Q: The target is a DUF892 family protein from unclassified Azospirillum, and the sequence may be one domain of it. Target sequence: MTELEYLNRHHEVTETYIGLARLRLQEGLPGEAGRLLDHCCQKLNELREERMGPELTAKAKAAGLIA
The binder is an antibody Fv, with a heavy chain (HC) and a light chain (LC), each numbered sequentially from its first residue. Starting sequence: VH: EVQLVESGGGLVQPGGSLRLSCAASGYTSDGYAINWVRQAPGKGLEWVGDINPLVDSINYNQNFKDRFTISRDKSKNTAYLQMNSLRAEDTAVYYCARASKISGGVAYFAYWGQGTLVTVSS VL: DIQMTQSPSSLSASVGDRVTITCRASESVSDGGKSYLNWFQQKPGKAPKLLIYSGSNLPSGVPSRFSGSGSGTDFTLTISSLQPEDFATYYCHQNYSSEDAFGQGTKVEIK

Here is the predicted structure of the unmutated complex.
């Protein structure tokens, strides 16, 4: 994927998940909000690995730069 | 008004697999998660996991995450619970449930289905 | 995760009695003056029904003889004058943490 594609998808994921989680907190659903934020983090990690590819991902994990 | 109907329960042998469905009807665009809750005969309620219909966020009770998979069909407004490697202790009525807006806020698990029975027996 | 313990596990009572059921969470389920603790009623062969949400709020259609109180780790469901239709099993539930949890239930039986 291109850098522009990555940046656009990153923004879309954060905006969607954070927006919905904030609404759930306001509604008194902190459990659902927490689950949404956990998946936001998971989606962003997957997106970063897709952008980096398997070789760079393995190197970054070995260096402790990503989980 | 939202209605939830579970289906797909039945008799299955240990080690077998079964897929349950939770069909939702009525107003569901508010984006509250569909939750699976089970109840073994004579026992209490146990949260299994959920799926958010807007963003496909899926979560599991840690006790089930290696054997159970939650999914949905966007076109049918239906959530699924795929159960694999079934054991006798998985014998239970399986409910789906969700929150609802009310005039004073959000009522948690305001809607429940009637449940579907899964029996795991040799 | 948060364990929910109800007391008693069962009780026998007569119509007109005042009934109290307690629920203890292993960690606080309250934050910012709000409690993320709900109560459900379940009759045999039926799905659970919401009685109390957010610690003390009564949904429309639930009789005023039901009330919820408490905060933090300790909560109480009270039925001020037990009616014949109130013989059921009652569950507390928390929706504070990322994994929902129910108490083991309290069965209320006719004496």
């Amino acid at each position: 994927m291109t850098e522009l594609e990555y940046l656009n998808r990153h923004h879309e994921v954060t905006e969607t998940y954070i927006g919905l989680a904030r609404l759930r907190l306001q509604e008194g659903l902190p459990g659902e909000a927490g689950r949404l934020l956990d998946h936001c983090c998971q989606k962003l990690n997957e997106l970063r690995e897709e952008r980096m590819g398997p070789e760079l991902t393995a190197k970054a994990k070995a260096a402790g730069l990503i989980a | 008004e939202v209605q939830l109907v579970e289906s797909g329960g039945g008799l299955v042998q240990p080690g077998g697999s079964l897929r349950l469905s939770c069909a939702a009807s009525g107003y569901t665009s508010d984006g509250y998660a569909i939750n699976w809750v089970r109840q073994a005969p004579g026992k209490g309620l146990e949260w299994v996991g959920d799926i958010n219909p807007l963003v496909d966020s899926i979560n599991y009770n840690q006790n089930f995450k290696d054997r159970f998979t939650i999914s949905r069909d966007k076109s049918k407004n239906t959530a699924y619970l795929q159960m694999n490697s079934l054991r006798a202790e998985d014998t239970a009525v399986y409910y789906c449930a969700r929150a609802s807006k009310i005039s004073g806020g959000v009522a948690y698990f305001a809607y429940w289905g009637q449940g579907t029975l899964v029996t795991v027996s040799s | 995760d948060i364990q929910m313990t109800q007391s008693p596990s069962s009780l026998s009572a007569s119509v007109g009695d005042r009934v109290t059921i307690t629920c203890r969470a292993s960690e606080s389920v309250s934050d910012g003056g709000k409690s993320y603790l709900n109560w459900f009623q379940q009759k045999p062969g039926k799905a659970p029904k919401l009685l109390i949400y957010s610690g003390s709020n009564l949904p429309s259609g639930v009789p005023s003889r039901f009330s919820g109180s408490g905060s933090g780790t300790d909560f109480t469901l009270t039925i001020s004058s037990l009616q014949p239709e109130d013989f059921a099993t009652y569950y507390c539930h928390q929706n504070y943490s990322s994994e929902d949890a129910f108490g083991q239930g309290t069965k209320v039986e006719i004496k």
Every structure here, and every rise, fall or absence of change in binding, is a computational estimate, not a measurement. The starting design is the first parent sequence. May I ask you to tell me whether the variant with HC p.Asn52Trp, HC p.Ser57Thr, HC p.Ile58Leu and LC p.Asn95Leu binds the target less or more avidly than the parent sequence?

A: Less avidly, by prediction, so the parent sequence stays as it was. In the parent, three CDR-H2 residues line one edge of the interface: Asn52 rests against target Leu36, Ser57 touches target His39, and the backbone of Ile58 hydrogen-bonds to His39. In CDR-L3, the side chain of Asn95 hydrogen-bonds to the backbone of target Gly28, and its backbone pairs with that of Gly31. The variant has no reliable modelled pose, so its new contacts are unknown. Leucine at LC 95 cannot make the side-chain hydrogen bond, which may contribute, but the four mutations are not separated.

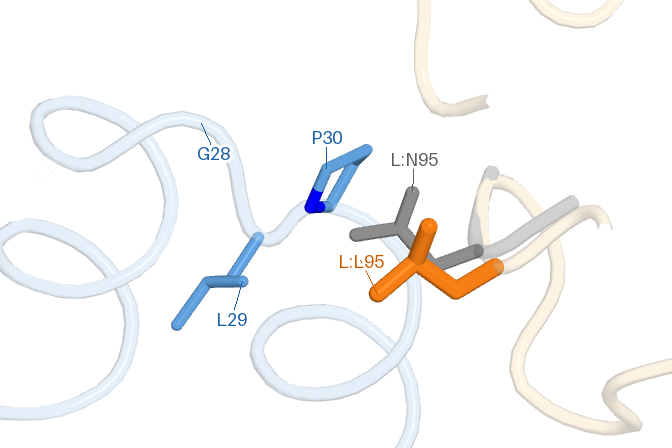
LC p.Asn95Leu beside target Gly28, Leu29 and Pro30, with the old side chain in gray, the new one in orange and the target's residues in blue; the variant is laid onto the earlier design's pose. The close-ups each come from a single predicted structure, whose polar contacts are dashed; the text goes by what most predictions agree on, which may be fewer bonds.

Q: What do HC p.Ile58Ser, in CDR-H2, and LC p.Ser98Thr, in CDR-L3, do to binding?

A: Together they are predicted to strengthen it, and both pass into the parent sequence. HC Ser58 keeps the backbone hydrogen bond to target His39 that Ile58 made. LC Thr98 keeps the backbone hydrogen bond to target Arg35 and adds side-chain contact with Gly34 and Arg35. HC Leu54 also settles against target Leu20. Threonine's extra methyl group probably helps to fill the space by Arg35, though the pair does not show how much each mutation contributes.

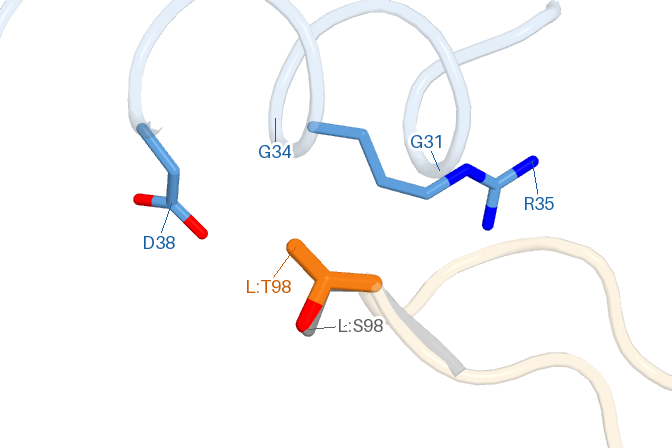
LC p.Ser98Thr beside target Gly31, Gly34, Arg35 and Asp38.

Q: Tell me whether the variant with HC p.Ala33Tyr, in CDR-H1, and HC p.Asn52Thr, in CDR-H2, gains or loses affinity for the target.

A: It is predicted to lose affinity, and the parent sequence stands. In the parent, Ala33 only grazes target Glu32, and Asn52 has a similarly light touch on Leu36. In the variant, Tyr33 hydrogen-bonds to target Tyr17 and lies against Leu20, while Thr52 makes slight contact with Thr16 and Leu20. These contacts belong to a different modelled pose. Tyrosine is far larger than alanine and may not fit the original arrangement, but the contacts alone do not explain the loss.

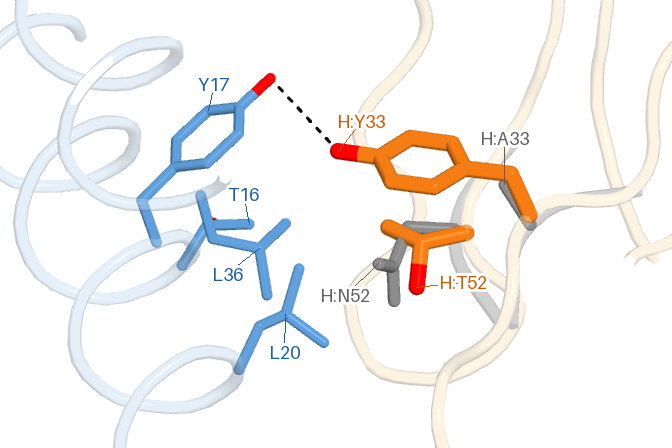
HC p.Ala33Tyr and HC p.Asn52Thr near target Thr16, Tyr17, Leu20 and Leu36, with the old binder laid onto the new pose.

Q: What consequence do HC p.Asp50Trp, in CDR-H2, and HC p.Val106Ile, in CDR-H3, have for the binding of the binder to the target?

A: Binding becomes much weaker in the prediction, and neither mutation is kept. Asp50 forms a salt bridge with target Arg35 in the parent, while Val106 sits against Glu27 and Leu29. The variant yields no dependable pose. Tryptophan carries no charge to pair with the arginine, so the lost salt bridge is a likely factor, although the valine change came with it.

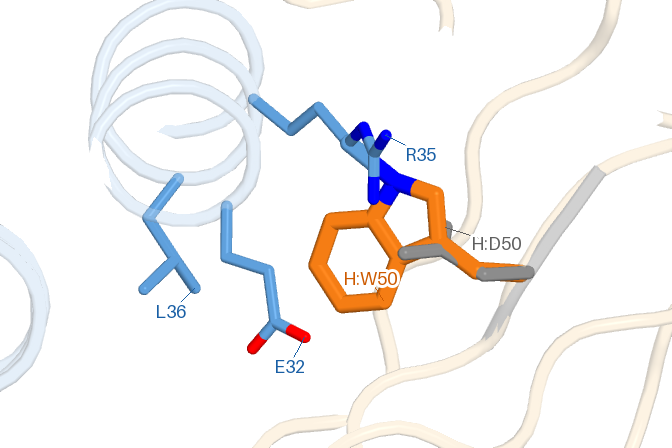
HC p.Asp50Trp beside target Glu32, Arg35 and Leu36.

Q: Is this binder improved by HC p.Tyr32Trp, in CDR-H1, together with LC p.Asn95Asp, LC p.Tyr96Asn and LC p.Asp100Tyr, all in CDR-L3?

A: It appears not; binding is predicted to worsen greatly, and the parent sequence is unchanged. There, HC Tyr32 covers target Arg24, Glu27 and Leu29 and hydrogen-bonds to Glu27. LC Asn95 bonds to Gly28 and Gly31, LC Tyr96 covers Pro30 and pairs with the Gly31 backbone, and LC Asp100 has a salt bridge with Arg35. No trustworthy pose shows what replaces these contacts. Asparagine at LC 96 lacks the aromatic ring that covers the proline, one possible cause among four mutations.

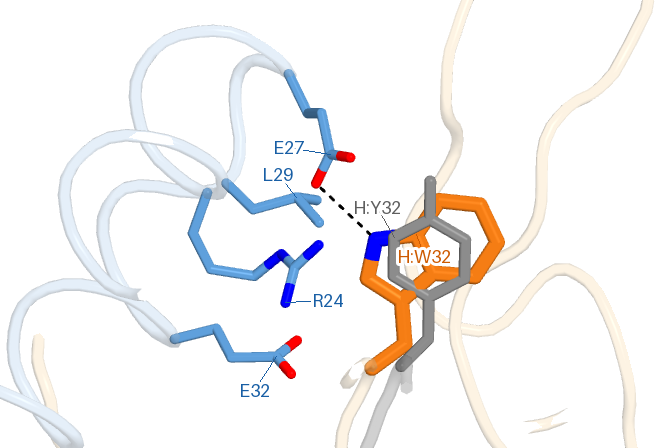
HC p.Tyr32Trp beside target Arg24, Glu27, Leu29 and Glu32.

Q: I'd be much obliged if you could tell me whether HC p.Asn52Phe and HC p.Asn59Ser, both in CDR-H2, with LC p.Tyr36His in CDR-L1 and LC p.Asp100Tyr in CDR-L3, improve the affinity of this binder for the target.

A: Yes, affinity is predicted to improve, and all four enter the parent sequence. HC Phe52 now spreads over target Glu32, Arg35, Leu36 and His39, where Asn52 had little contact. HC Ser59 keeps the contacts of Asn59 with Arg35 and His39. LC His36 still covers Gly28 and Pro30 and adds a hydrogen bond to the Gly28 backbone. LC Tyr100 gives up the salt bridge with Arg35 but bonds to that residue and lies against it and Gly31. Two backbone hydrogen bonds disappear, from HC Ser58 to His39 and between LC Asn95 and Gly31. Phenylalanine's larger surface is a plausible help, but the group hides each mutation's share.

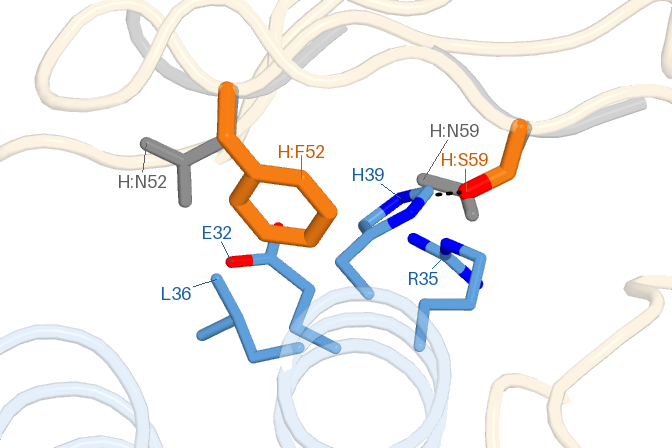
HC p.Asn52Phe and HC p.Asn59Ser beside target Glu32, Arg35, Leu36 and His39.

Q: May I ask whether the variant with HC p.Ser59Asn, in CDR-H2, and HC p.Tyr108Phe, in CDR-H3, binds the target less or more avidly than the parent sequence?

A: Less avidly, the prediction says, so neither is kept. Asn59 holds the same contacts with target Arg35 and His39 as Ser59. Phe108 still rests on Leu29, but without tyrosine's hydroxyl it loses the hydrogen bond to Glu32, and its contact there goes too. Elsewhere, HC Ser58 regains its backbone bond to His39, while Asp50 loses packing with Arg35 and Phe52 loses contact with His39. These shifts do not settle which mutation is responsible.

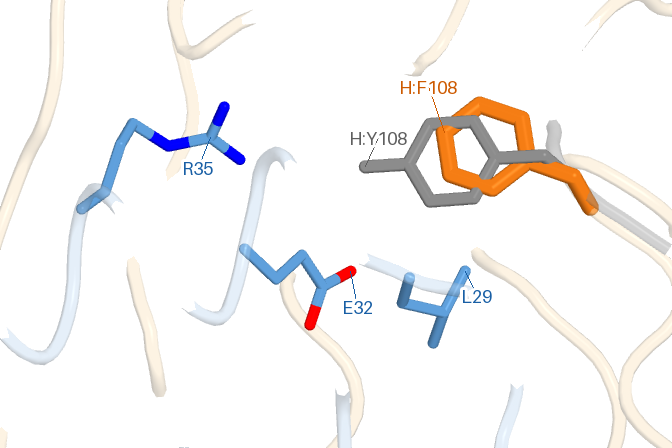
HC p.Tyr108Phe beside target Leu29, Glu32 and Arg35.

Q: What do HC p.Ser59His, in CDR-H2, and LC p.Thr98Trp, in CDR-L3, do to binding?

A: They are predicted to weaken it greatly, and the parent sequence carries on without them. His59 touches target Arg35 and His39 but loses the hydrogen bond Ser59 made to His39. LC Trp98 keeps the backbone bond to Arg35, yet its side chain now meets Gly34 and Asp38 instead of Gly34 and Arg35. HC Phe52 loses contact with His39, while HC Val55 gains some with Leu20. Both new side chains are much bulkier than the old, so crowding is a reasonable suspicion, with no way to divide the blame.

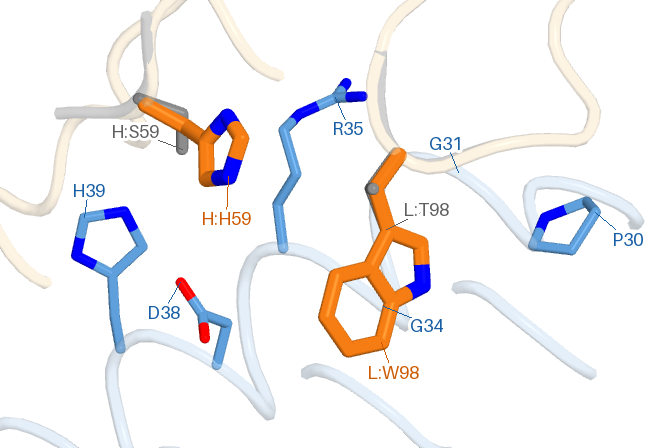
LC p.Thr98Trp and HC p.Ser59His near target Pro30, Gly31, Gly34, Arg35, Asp38 and His39.

Q: Tell me whether the HC p.Asp50Asn variant, a single change in CDR-H2, gains or loses affinity for the target.

A: It loses a great deal of affinity, according to the prediction, and aspartate stays. Asp50 packs against target Arg35 and forms a salt bridge with it. Asparagine is nearly the same size but uncharged, and the variant has no reliable pose. With nothing else altered, the mutation itself accounts for the predicted drop, and the missing negative charge opposite Arg35 is the likeliest reason.

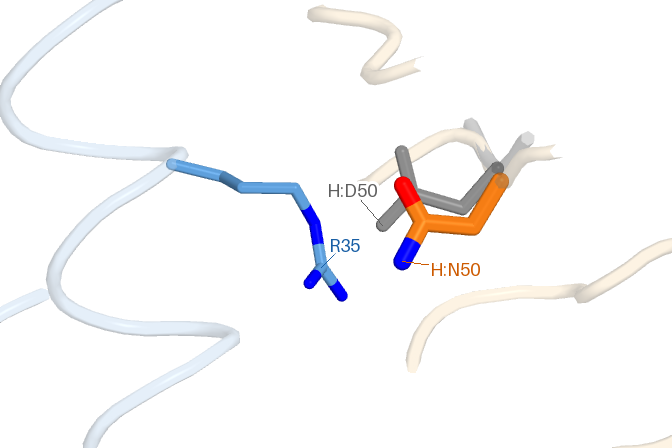
HC p.Asp50Asn beside target Arg35, with the variant laid onto the earlier design's pose.

Q: What consequence do HC p.Ser59Asn, in CDR-H2, and LC p.His36Tyr, in CDR-L1, have for the binding of the binder to the target?

A: Binding is predicted to become much weaker, and both are dropped. HC Asn59 again keeps the contacts with target Arg35 and His39. LC Tyr36, the residue of the starting design, still covers Gly28 and Pro30 but lacks His36's hydrogen bond to the Gly28 backbone. HC Phe52 also loses contact with His39, and HC Ser58 regains its backbone bond there. The missing bond at Gly28 may matter, but these modest changes hardly explain so large a drop.

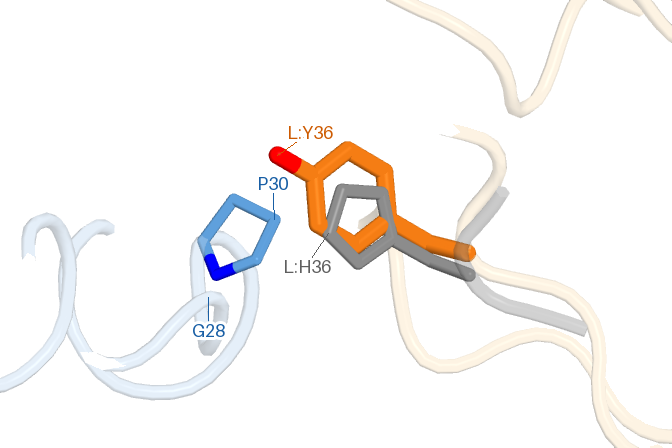
LC p.His36Tyr beside target Gly28 and Pro30.

Q: Is this binder improved by HC p.Tyr108Ser, a lone mutation in CDR-H3?

A: It appears so, and by a large predicted margin; Ser108 joins the parent sequence. Tyr108 lies against target Leu29 and Glu32 and hydrogen-bonds to Glu32. Ser108 gives all that up for a light touch on Leu29. In exchange, HC Ala99 moves against Leu29, and LC Asn95 shows its hydrogen bonds to Gly28 and Gly31. The small side chain probably leaves room for a closer fit around it.

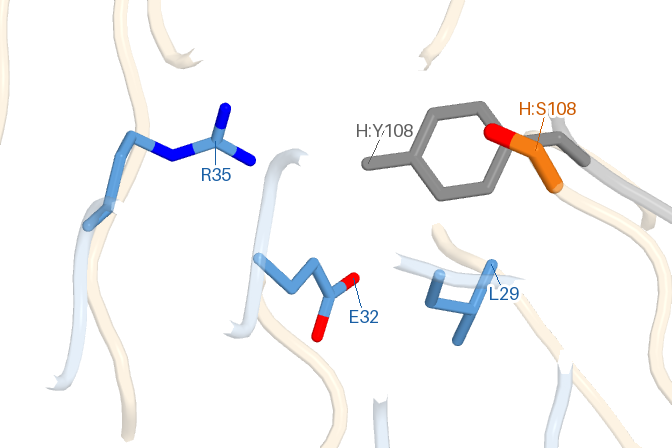
HC p.Tyr108Ser beside target Leu29, Glu32 and Arg35.

Q: I'd be much obliged if you could tell me whether HC p.Phe52Tyr and HC p.Leu54Pro, both in CDR-H2, improve the affinity of this binder for the target.

A: No, affinity is predicted to drop, and the parent sequence keeps Phe52 and Leu54. Phe52 covers target Glu32, Arg35, Leu36 and His39. Tyr52 instead reaches Leu20, Arg24 and Leu36, with a hydrogen bond to Arg24. Pro54 still rests on Leu20, and HC Ser58 gains a backbone bond to His39. Tyrosine's polar hydroxyl may favor the shift away from Arg35 and His39, but proline's part is not isolated.

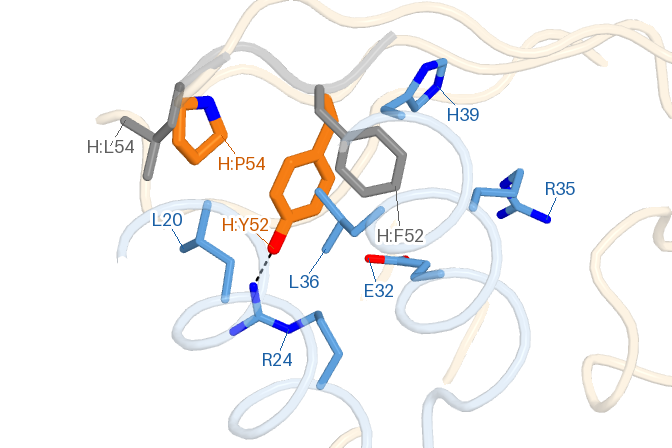
HC p.Phe52Tyr and HC p.Leu54Pro near target Leu20, Arg24, Glu32, Arg35, Leu36 and His39.

Q: May I ask whether the LC p.Thr98Val variant, changed only in CDR-L3, binds the target less or more avidly than the parent sequence?

A: About equally avidly, as predicted, so Thr98 remains. Valine keeps both the packing on target Gly34 and Arg35 and the backbone hydrogen bond to Arg35. The two side chains are similar in size, which suggests that threonine's hydroxyl adds little here.

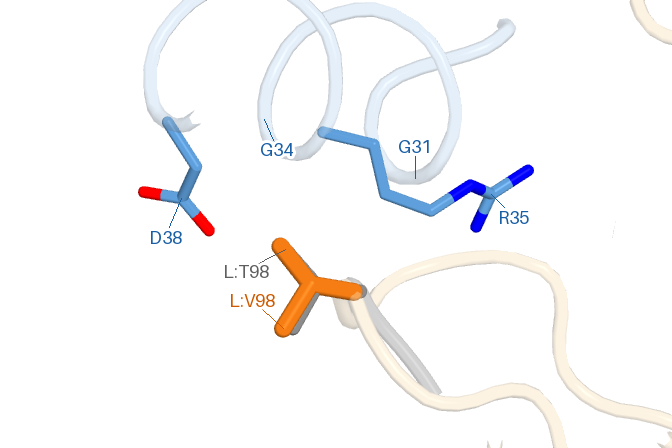
LC p.Thr98Val beside target Gly31, Gly34, Arg35 and Asp38.

Q: What does HC p.Ser108Ala, a single change in CDR-H3, do to binding?

A: Nothing notable; predicted binding holds steady, and Ser108 is retained. Serine and alanine both make only slight contact with target Leu29. Both are small, so the serine hydroxyl seems to contribute little.

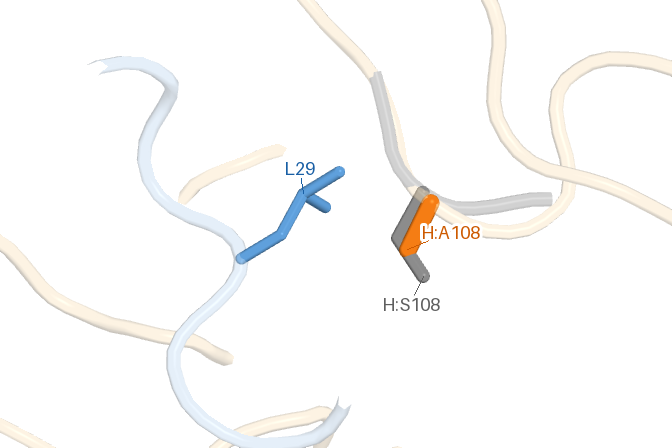
HC p.Ser108Ala beside target Leu29.

Q: Tell me whether the variant with HC p.Tyr32His in CDR-H1, HC p.Phe52Tyr in CDR-H2, HC p.Ser108Phe in CDR-H3 and LC p.Tyr100Phe in CDR-L3 gains or loses affinity for the target.

A: It is predicted to lose much affinity, and none of the four is kept. HC His32 retains the hydrogen bond to target Glu27 but no longer covers Glu27 or Leu29. HC Tyr52 bonds to Glu32 and touches Leu36, giving up Arg35 and His39. HC Phe108 only skims Leu29 and Glu32, and LC Phe100, lacking a hydroxyl, loses the hydrogen bond to Arg35. Contacts from HC Ala33, Asp50 and Leu54 fade as well. The smaller ring at HC 32 may cost coverage, but the losses are too widespread to assign to one mutation.

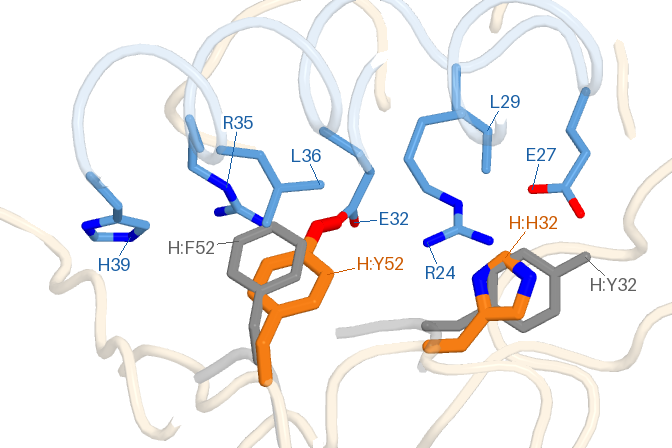
HC p.Phe52Tyr and HC p.Tyr32His near target Arg24, Glu27, Leu29, Glu32, Arg35, Leu36 and His39.

Q: Which design is best overall, and what does it carry?

A: The best is the parent sequence as it now stands, predicted to bind far better than the starting design. It carries HC p.Asn52Phe, p.Ile58Ser, p.Asn59Ser and p.Tyr108Ser, with LC p.Tyr36His, p.Ser98Thr and p.Asp100Tyr. Final sequence: VH: EVQLVESGGGLVQPGGSLRLSCAASGYTSDGYAINWVRQAPGKGLEWVGDIFPLVDSSSYNQNFKDRFTISRDKSKNTAYLQMNSLRAEDTAVYYCARASKISGGVASFAYWGQGTLVTVSS VL: DIQMTQSPSSLSASVGDRVTITCRASESVSDGGKSHLNWFQQKPGKAPKLLIYSGSNLPSGVPSRFSGSGSGTDFTLTISSLQPEDFATYYCHQNYSTEYAFGQGTKVEIK

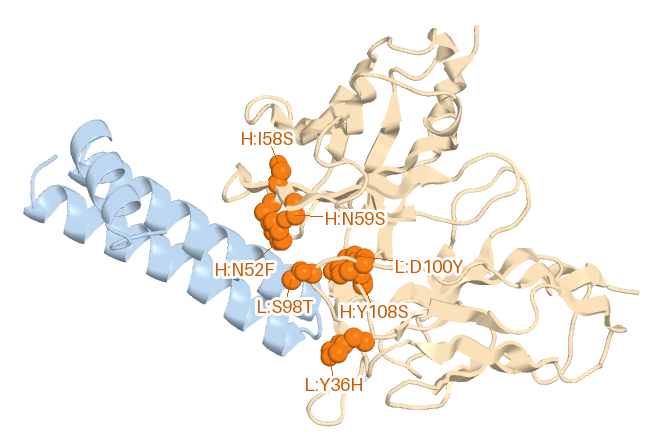
The whole final complex, with the target in pale blue, the binder in pale orange and the side chains that differ from the start as orange spheres.

Q: What, then, does this target want from a binder?

A: The predictions favor a negative charge facing target Arg35, supplied by HC Asp50; even the close mimic asparagine is heavily penalized on its own. They favor a small residue at HC 108: serine far outdoes tyrosine, alanine matches serine, and phenylalanine appears only in losing groups. At LC 98, a compact side chain such as threonine or valine suits Gly34 and Arg35, whereas tryptophan belongs to a losing pair.

Other lessons are less certain because mutations came together. HC Phe52 offers a broad aromatic surface to Glu32, Arg35, Leu36 and His39 and arrived in an improving group, while tryptophan, threonine and tyrosine there all came in losing ones. HC Tyr32 is best left covering Arg24, Glu27 and Leu29, since tryptophan and histidine fared poorly in company. LC Asn95, which bonds to Gly28 and Gly31, and LC Tyr96, which covers Pro30, also look worth keeping. LC Tyr100 appeared in both a losing and an improving group, so its value depends on, or is hidden by, its companions. HC Ser59 and LC His36 are sensible defaults, not proven needs. What to avoid, above all, is removing the charge at HC 50 or putting bulk at HC 108.